The target was an AlpA family phage regulatory protein. Its binding site combined a helical face bearing an exposed tryptophan with strands and loops rich in arginine and lysine.

Target sequence: MIEKYYRVKDLVNYPERPAKDYVDRSGRRRRLSHKPASTGLLNIAESTFWKMIRRGDFPEPTYLTASMPTWKESQIKQWLEQKGKQVA

The starting design was a 93-residue minibinder: SDKIVSAKEMKKALKKFKKAGKDQKKRDKARKDFLKALGLEDEEDEVGNLLQYVQPSGQVDKFAEKVLEYMGGQDVSSEELRLILLELRDEFQ

Structure prediction before any mutation:
């Protein structure tokens, strides 16, 4: 069985972002697209996740492509178990 | 305030941003300096999260290309840059 890999967007929560129409300085009409709210596996805000990364408090990623950090399910489970022991 | 950023200023800011390398302290400073140079001295919000994603993932060169592409050779305001960066975030997730 191939182990499941998770991307940042699979792990963290995102708030809803309403669409916004605007005109750039060249006169071109542009649109910031709507994005629905979503909840990730860790149920934490994206900013909280990046704070954890900066502190070294999350496992090192495996890059599936040069540009795509991912984490194995086993890495995440092990990390969660370790955090449960520290909180107790 | 709504700062106007030229393509030349953006290229300079991106060049400095790319020099942070792999050291986390240098990355944090580079991110904050980049935002300040663009008049986006906001904290750890949607734009800040994009920058933190770009640096660790090794996508800084692609990010730089896309930012300049979206500017289209035009001078842009900080608010326009914020909107551009939010759209780019969708591409880098």
């Amino acid at each position: 069985m191939i182990e499941k890999y998770y991307r940042v967007k699979d792990l963290v929560n995102y708030p809803e972002r309403p669409a916004k129409d605007y005109v750039d300085r060249s006169g071109r009409r542009r649109r910031l697209s709507h994005k629905p709210a979503s909840t990730g596996l860790l149920n934490i805000a994206e900013s909280t996740f990046w704070k954890m990364i900066r502190r070294g408090d999350f496992p090192e990623p495996t890059y599936l492509t040069a540009s795509m950090p991912t984490w194995k399910e086993s890495q995440i489970k092990q990390w969660l178990e370790q955090k449960g022991k520290q909180v107790a | 305030s709504d700062k106007i950023v030229s393509a030349k200023e953006m290229k300079k800011a991106l060049k400095k941003f790319k020099k942070a390398g792999k050291d986390q302290k240098k990355r944090d400073k580079a991110r904050k300096d980049f935002l300040k140079a663009l008049g986006l001295e906001d904290e750890e919000d949607e734009v800040g999260n994009l920058l933190q994603y770009v640096q660790p993932s090794g996508q800084v060169d692609k990010f730089a290309e896309k930012v300049l592409e979206y500017m289209g050779g035009q001078d842009v305001s900080s608010e326009e840059l914020r909107l551009i960066l939010l759209e780019l975030r969708d591409e880098f997730q």

All structures here were predicted, and every shift in binding was computed from them rather than measured.

At the start, binder helix 3 lay against target W50 and its neighbours, while helix 5 ran along target R17, K20, Y22, R25 and L32. Each mutant was made from the best design so far, called the template, and compared with it. Changes always refer to binder residues.

## Mutant 1: R31K and E87D

Binder R31, in helix 2, sat near the like charge of target R54, and E87, in helix 5, rested on target L32. The mutant ranked worse and could not be placed reliably on the target. Lysine kept the positive charge and aspartate shortened the reach toward L32, but neither effect was isolated.

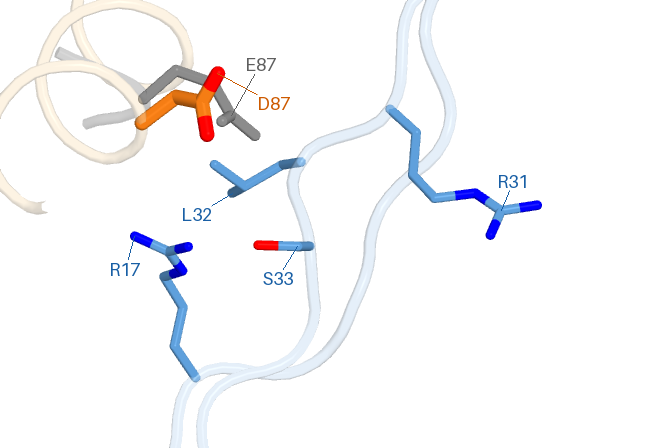
E87D near target R17, R31, L32 and S33, with the old side chain in gray, the new one in orange and target residues in blue. The close-ups each come from a single predicted structure, whose polar contacts are dashed; some don't hold up in repeat predictions, and the text doesn't count them.

## Mutant 2: E87Q and D90Y

In helix 5, binder E87 touched target L32, while D90 formed salt bridges with target R17 and K35 and a hydrogen bond with S33. Predicted binding was weaker, with no dependable binding mode. Removing two acids beside a basic patch may have cost electrostatic attraction.

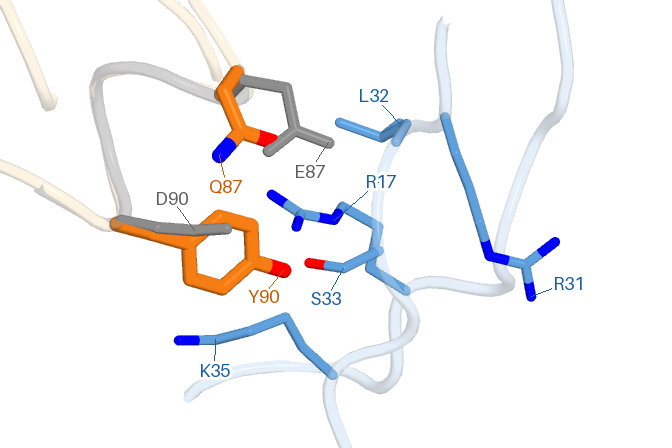
D90Y and E87Q overlaid on the template's pose, with target R17, R31, L32, S33 and K35.

## Mutant 3: N49K and S57L

Both changes fell in helix 3, where N49 lay against target E46, S47 and W50, and S57 against target S67. This pair underperformed in silico, and its position on the target was uncertain. Either larger side chain could have crowded the interface, though no contacts were available to confirm it.

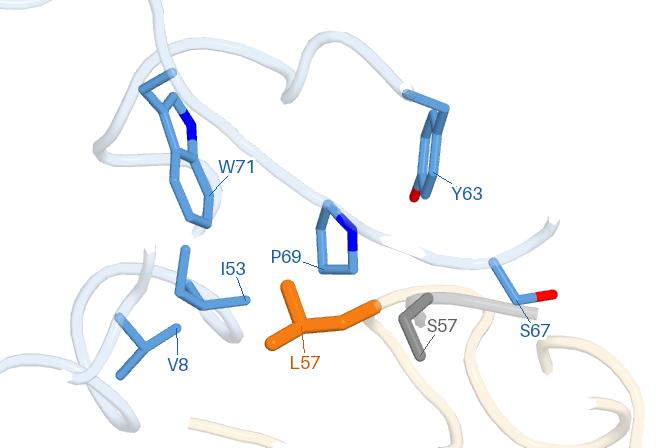
S57L with target V8, I53, Y63, S67, P69 and W71.

## Mutant 4: E80W

Binder E80, in helix 5, leaned on target R25 and hydrogen-bonded to its backbone. The predicted effect of tryptophan was negative, and no trustworthy complex emerged. A bulky neutral ring was probably a poor substitute for an acid beside that arginine.

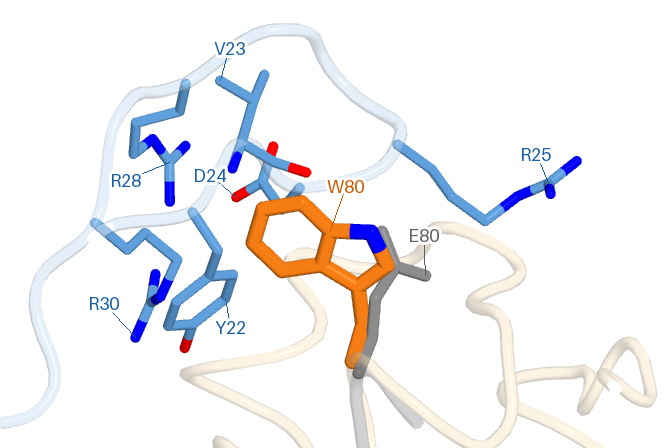
E80W overlaid on the template's pose, with target Y22, V23, D24, R25, R28 and R30.

## Mutant 5: Q52L

From helix 3, binder Q52 touched target W50 and hydrogen-bonded to target R54. The leucine mutant was predicted to bind worse. Its placement was unresolved, but a lost hydrogen bond was a plausible cause, since leucine has no polar group to replace the glutamine amide.

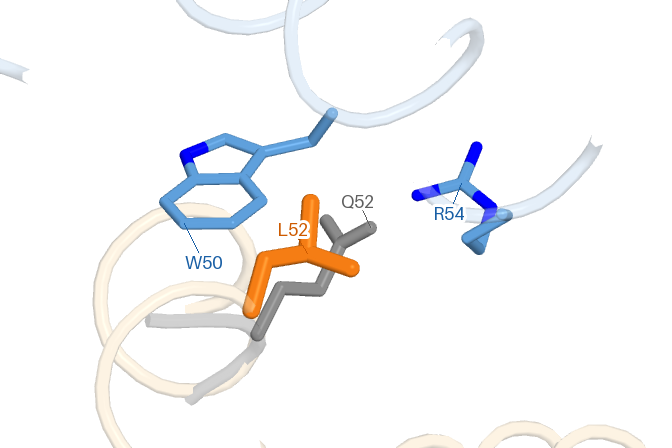
Q52L overlaid on the template's pose, beside target W50 and R54.

## Mutant 6: N49T

Threonine replaced binder N49, which contacted target E46, S47 and W50. The mutant ranked worse and lacked a well-defined pose. Threonine branches close to the backbone, which may have strained helix 3 or fitted poorly against those residues.

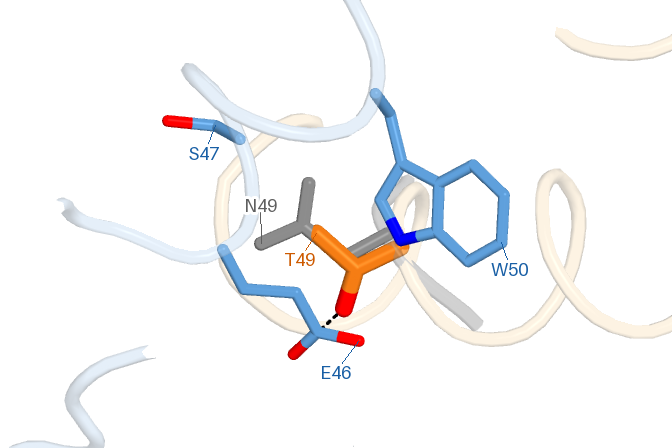
N49T beside target E46, S47 and W50.

## Mutant 7: E87H and D90Y

Rings replaced binder E87, next to target L32, and D90, the partner of target R17, S33 and K35. Predicted binding weakened, and the model could not settle on an arrangement. D90Y was a reasonable suspect, being shared with mutant 2, but it was never tested alone and both mutants also lost the charge at 87.

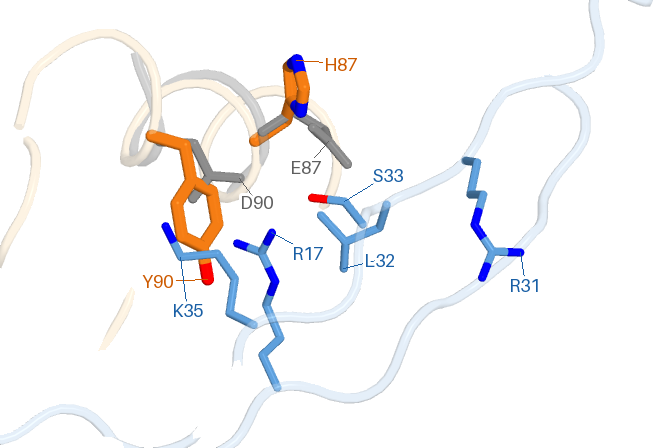
E87H and D90Y overlaid on the template's pose, with target R17, R31, L32, S33 and K35.

## Mutant 8: E79D and E80I

In helix 5, binder E79 formed a salt bridge with target K20, and E80 bonded to the backbone of target R25. The combination underperformed in silico, leaving no reliable contacts to inspect. Aspartate might have reached K20 less easily, and an isoleucine side chain could not supply a hydrogen bond.

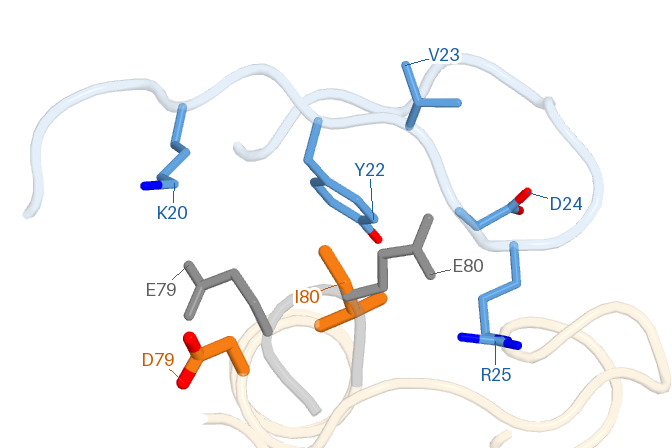
E80I and E79D with target K20, Y22, V23, D24 and R25.

## Mutant 9: V76L and L83E

Binder V76, in a loop, only grazed target R25, whereas L83, in helix 5, sat against target Y22. Together the changes had a negative predicted effect, and the docking was uncertain. Placing a charge against the aromatic ring seemed the likelier problem, although V76L could have contributed.

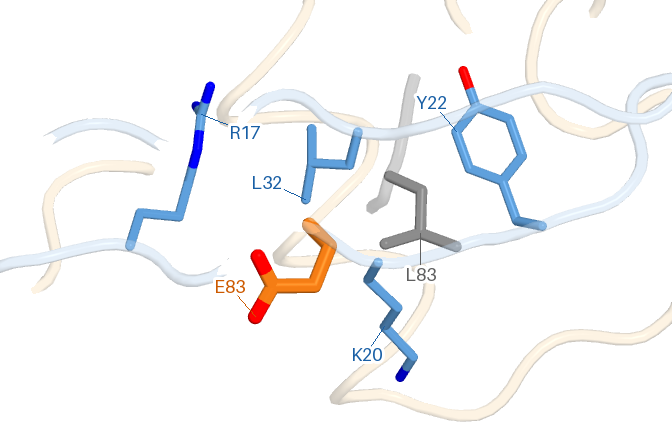
L83E with target R17, K20, Y22 and L32.

## Mutant 10: E80Q

This change neutralized binder E80, beside target R25, while nearly preserving its shape. It ranked worse, with no convincing pose. Since both glutamine and tryptophan fell short, the negative charge itself probably mattered here.

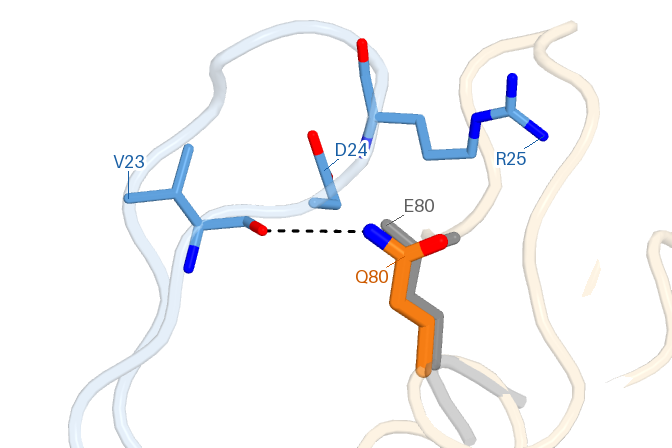
E80Q beside target V23, D24 and R25.

## Mutant 11: Q24P and I84F

Binder Q24, in helix 2, touched target R54, and I84, in helix 5, just brushed target Y22. The mutant outperformed the starting design in silico and became the template.

P24 made no consistent target contact, while F84 lay against target R30 and formed a backbone hydrogen bond with Y22. Elsewhere, binder Y53 gained a hydrogen bond to target E46, and binder Y70 and E87 met target D24 and Y22, respectively. Binder E79 lost its salt bridge, and binder Q74 and E80 stopped packing against target S26 and R25. An aromatic ring against arginine is often favorable and could explain the gain, but the two changes were not separated.

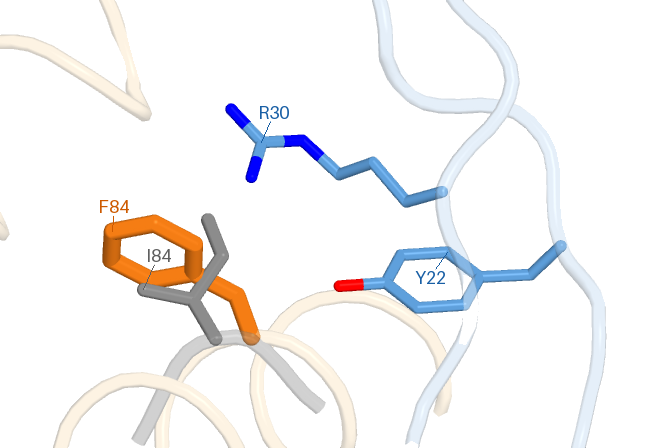
I84F with target Y22 and R30.

## Mutant 12: R31M and D90T

In the new template, binder R31 remained near target R54, and D90 was paired with target R17. Predicted binding was far weaker, and no credible pose was found. Any relief of charge repulsion by methionine was perhaps outweighed by losing the salt bridge, though either change could have been responsible.

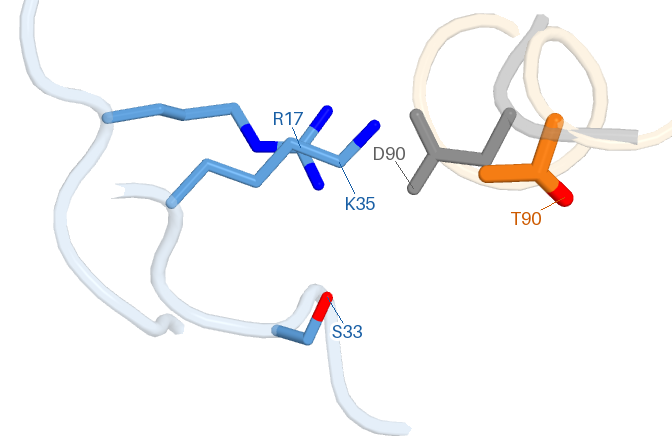
D90T with target R17, S33 and K35.

## Mutant 13: P56Y

Binder P56, in helix 3, had no persistent target contact in this template. With tyrosine there, the design ranked far better, and the change was carried forward.

Y56 nestled among target W50, I53, P61, P69 and W71 and made a backbone hydrogen bond with Y63. Its ring most likely filled a hydrophobic pocket that proline had left open, and removing proline may also have helped the helix. Binder Q52 and L86 regained hydrogen bonds with target R54 and R17, and binder S57 reached target P69. The gain came despite lost hydrogen bonds from binder Y53 to target Y14 and E46, and from binder F84 to target Y22.

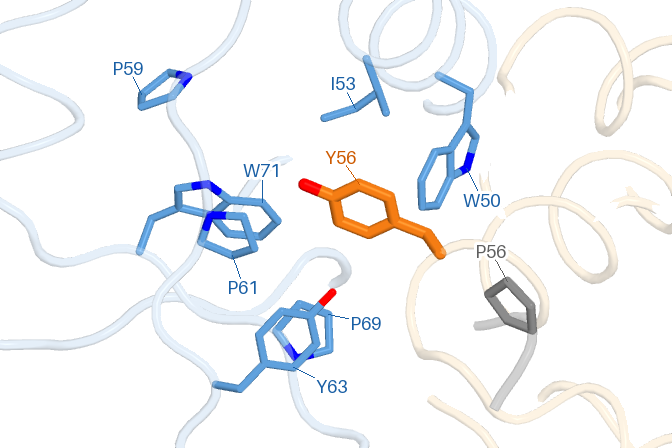
P56Y, with the old binder overlaid on the new pose, among target W50, I53, P59, P61, Y63, P69 and W71.

## Mutant 14: Y56M and L83M

Methionine replaced both binder Y56, in the pocket, and L83, which now touched target K20 and Y22. Predicted binding was about the same, so the template stayed.

M56 kept the backbone bond and the pocket contacts apart from target P61, while M83 added target L32. Binder E79 also recovered its salt bridge with target K20. The pocket apparently accepted a flexible hydrophobic chain, although gains elsewhere could have masked a loss there.

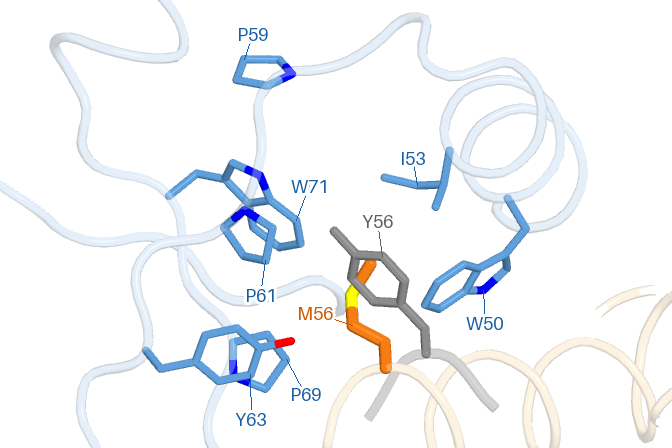
Y56M among target W50, I53, P59, P61, Y63, P69 and W71.

## Mutant 15: L83V

Binder L83, against target K20 and Y22, was shortened to valine. This mutant was predicted to bind worse.

V83 kept both neighbours and added target L32, so the local contacts did not explain the result. Backbone hydrogen bonds between binder D75 and target R25, and between binder Q93 and target K9, disappeared. Valine suits helices less well than leucine or methionine and may have altered how helix 5 sat.

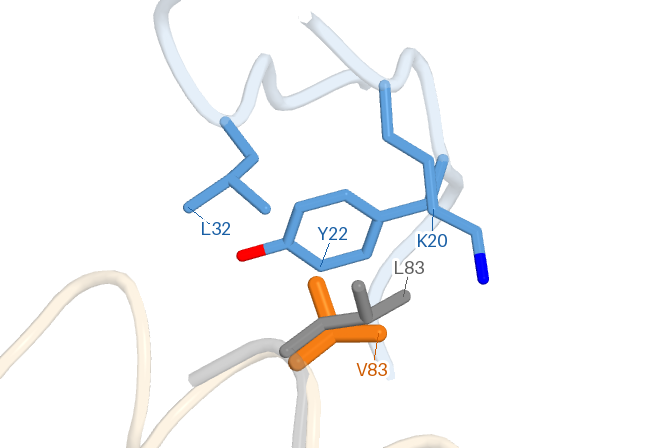
L83V with target K20, Y22 and L32.

## Mutant 16: N49Y and D75Y

Binder N49 touched target E46 and W50, and D75, in a loop, had a backbone hydrogen bond with target R25. The predicted effect was roughly neutral, and neither change was kept.

Y49 added target S47, and Y75 retained the bond, which suggested that it did not require aspartate. Binder Y53 gained contact with target P69, but binder L86 and Q93 lost their backbone bonds to target R17 and K9. These small shifts may have cancelled out.

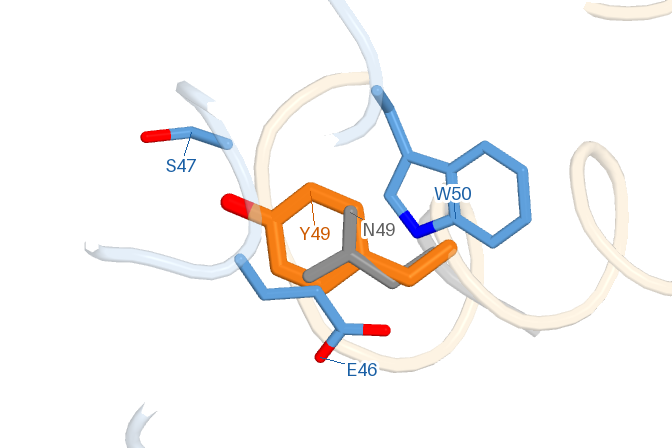
N49Y beside target E46, S47 and W50.

## Mutant 17: Y56Q and E87A

Binder Y56 occupied the pocket, while E87 now hydrogen-bonded to target Y22, formed a salt bridge with R30 and touched L32. The mutant ranked far worse and could not be positioned with confidence. Polar glutamine probably suited the pocket poorly, and alanine could make neither polar interaction of E87, so both helices may have lost their hold.

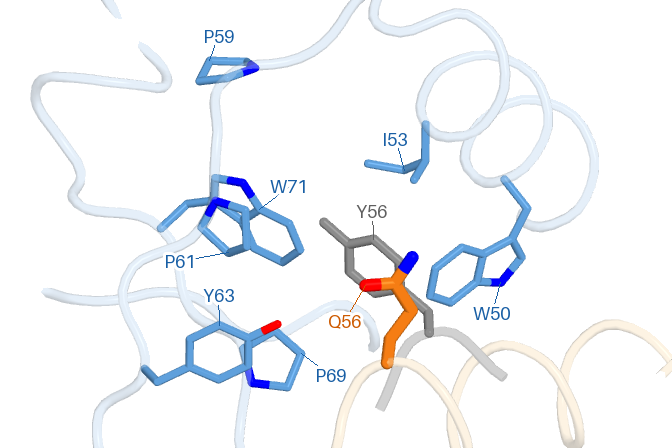
Y56Q among target W50, I53, P59, P61, Y63, P69 and W71.

## What the predictions favored

The best design was mutant 13, carrying Q24P, P56Y and I84F. It ranked far better than the start, and its interface was predicted with confidence.

Final sequence: SDKIVSAKEMKKALKKFKKAGKDPKKRDKARKDFLKALGLEDEEDEVGNLLQYVQYSGQVDKFAEKVLEYMGGQDVSSEELRLFLLELRDEFQ

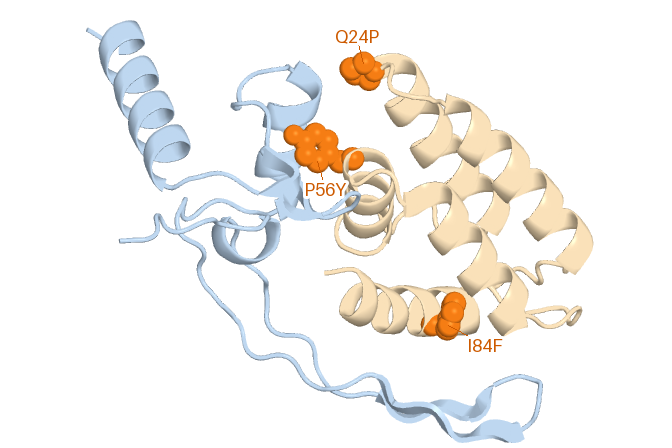
The final complex, with the target in pale blue, the binder in pale orange and the side chains that differ from the start as orange spheres.

Above all, the predictions favored a large, mostly hydrophobic side chain at binder position 56, in the pocket formed by target W50, I53, P61, P69 and W71. Tyrosine gave a large gain alone, and methionine was comparable alongside L83M. Nearby, binder Y53 covered target V8 and W50, glutamine was preferred to leucine at 52 opposite target R54, and position 49 took asparagine or, with D75Y, tyrosine.

Along binder helix 5, they favored acids facing the target's arginines: E80 by R25, E87 by R30 and D90 by R17. Of these, only E80 was tested alone. Leucine suited position 83 against target Y22, while F84 was supported only together with P24 and was not among the final design's steady contacts.

The changes to avoid were removal of those acids, beta-branched residues at 49 or 83 and, on the less direct evidence of paired changes, polar substitutes such as glutamine at 56 or glutamate at 83.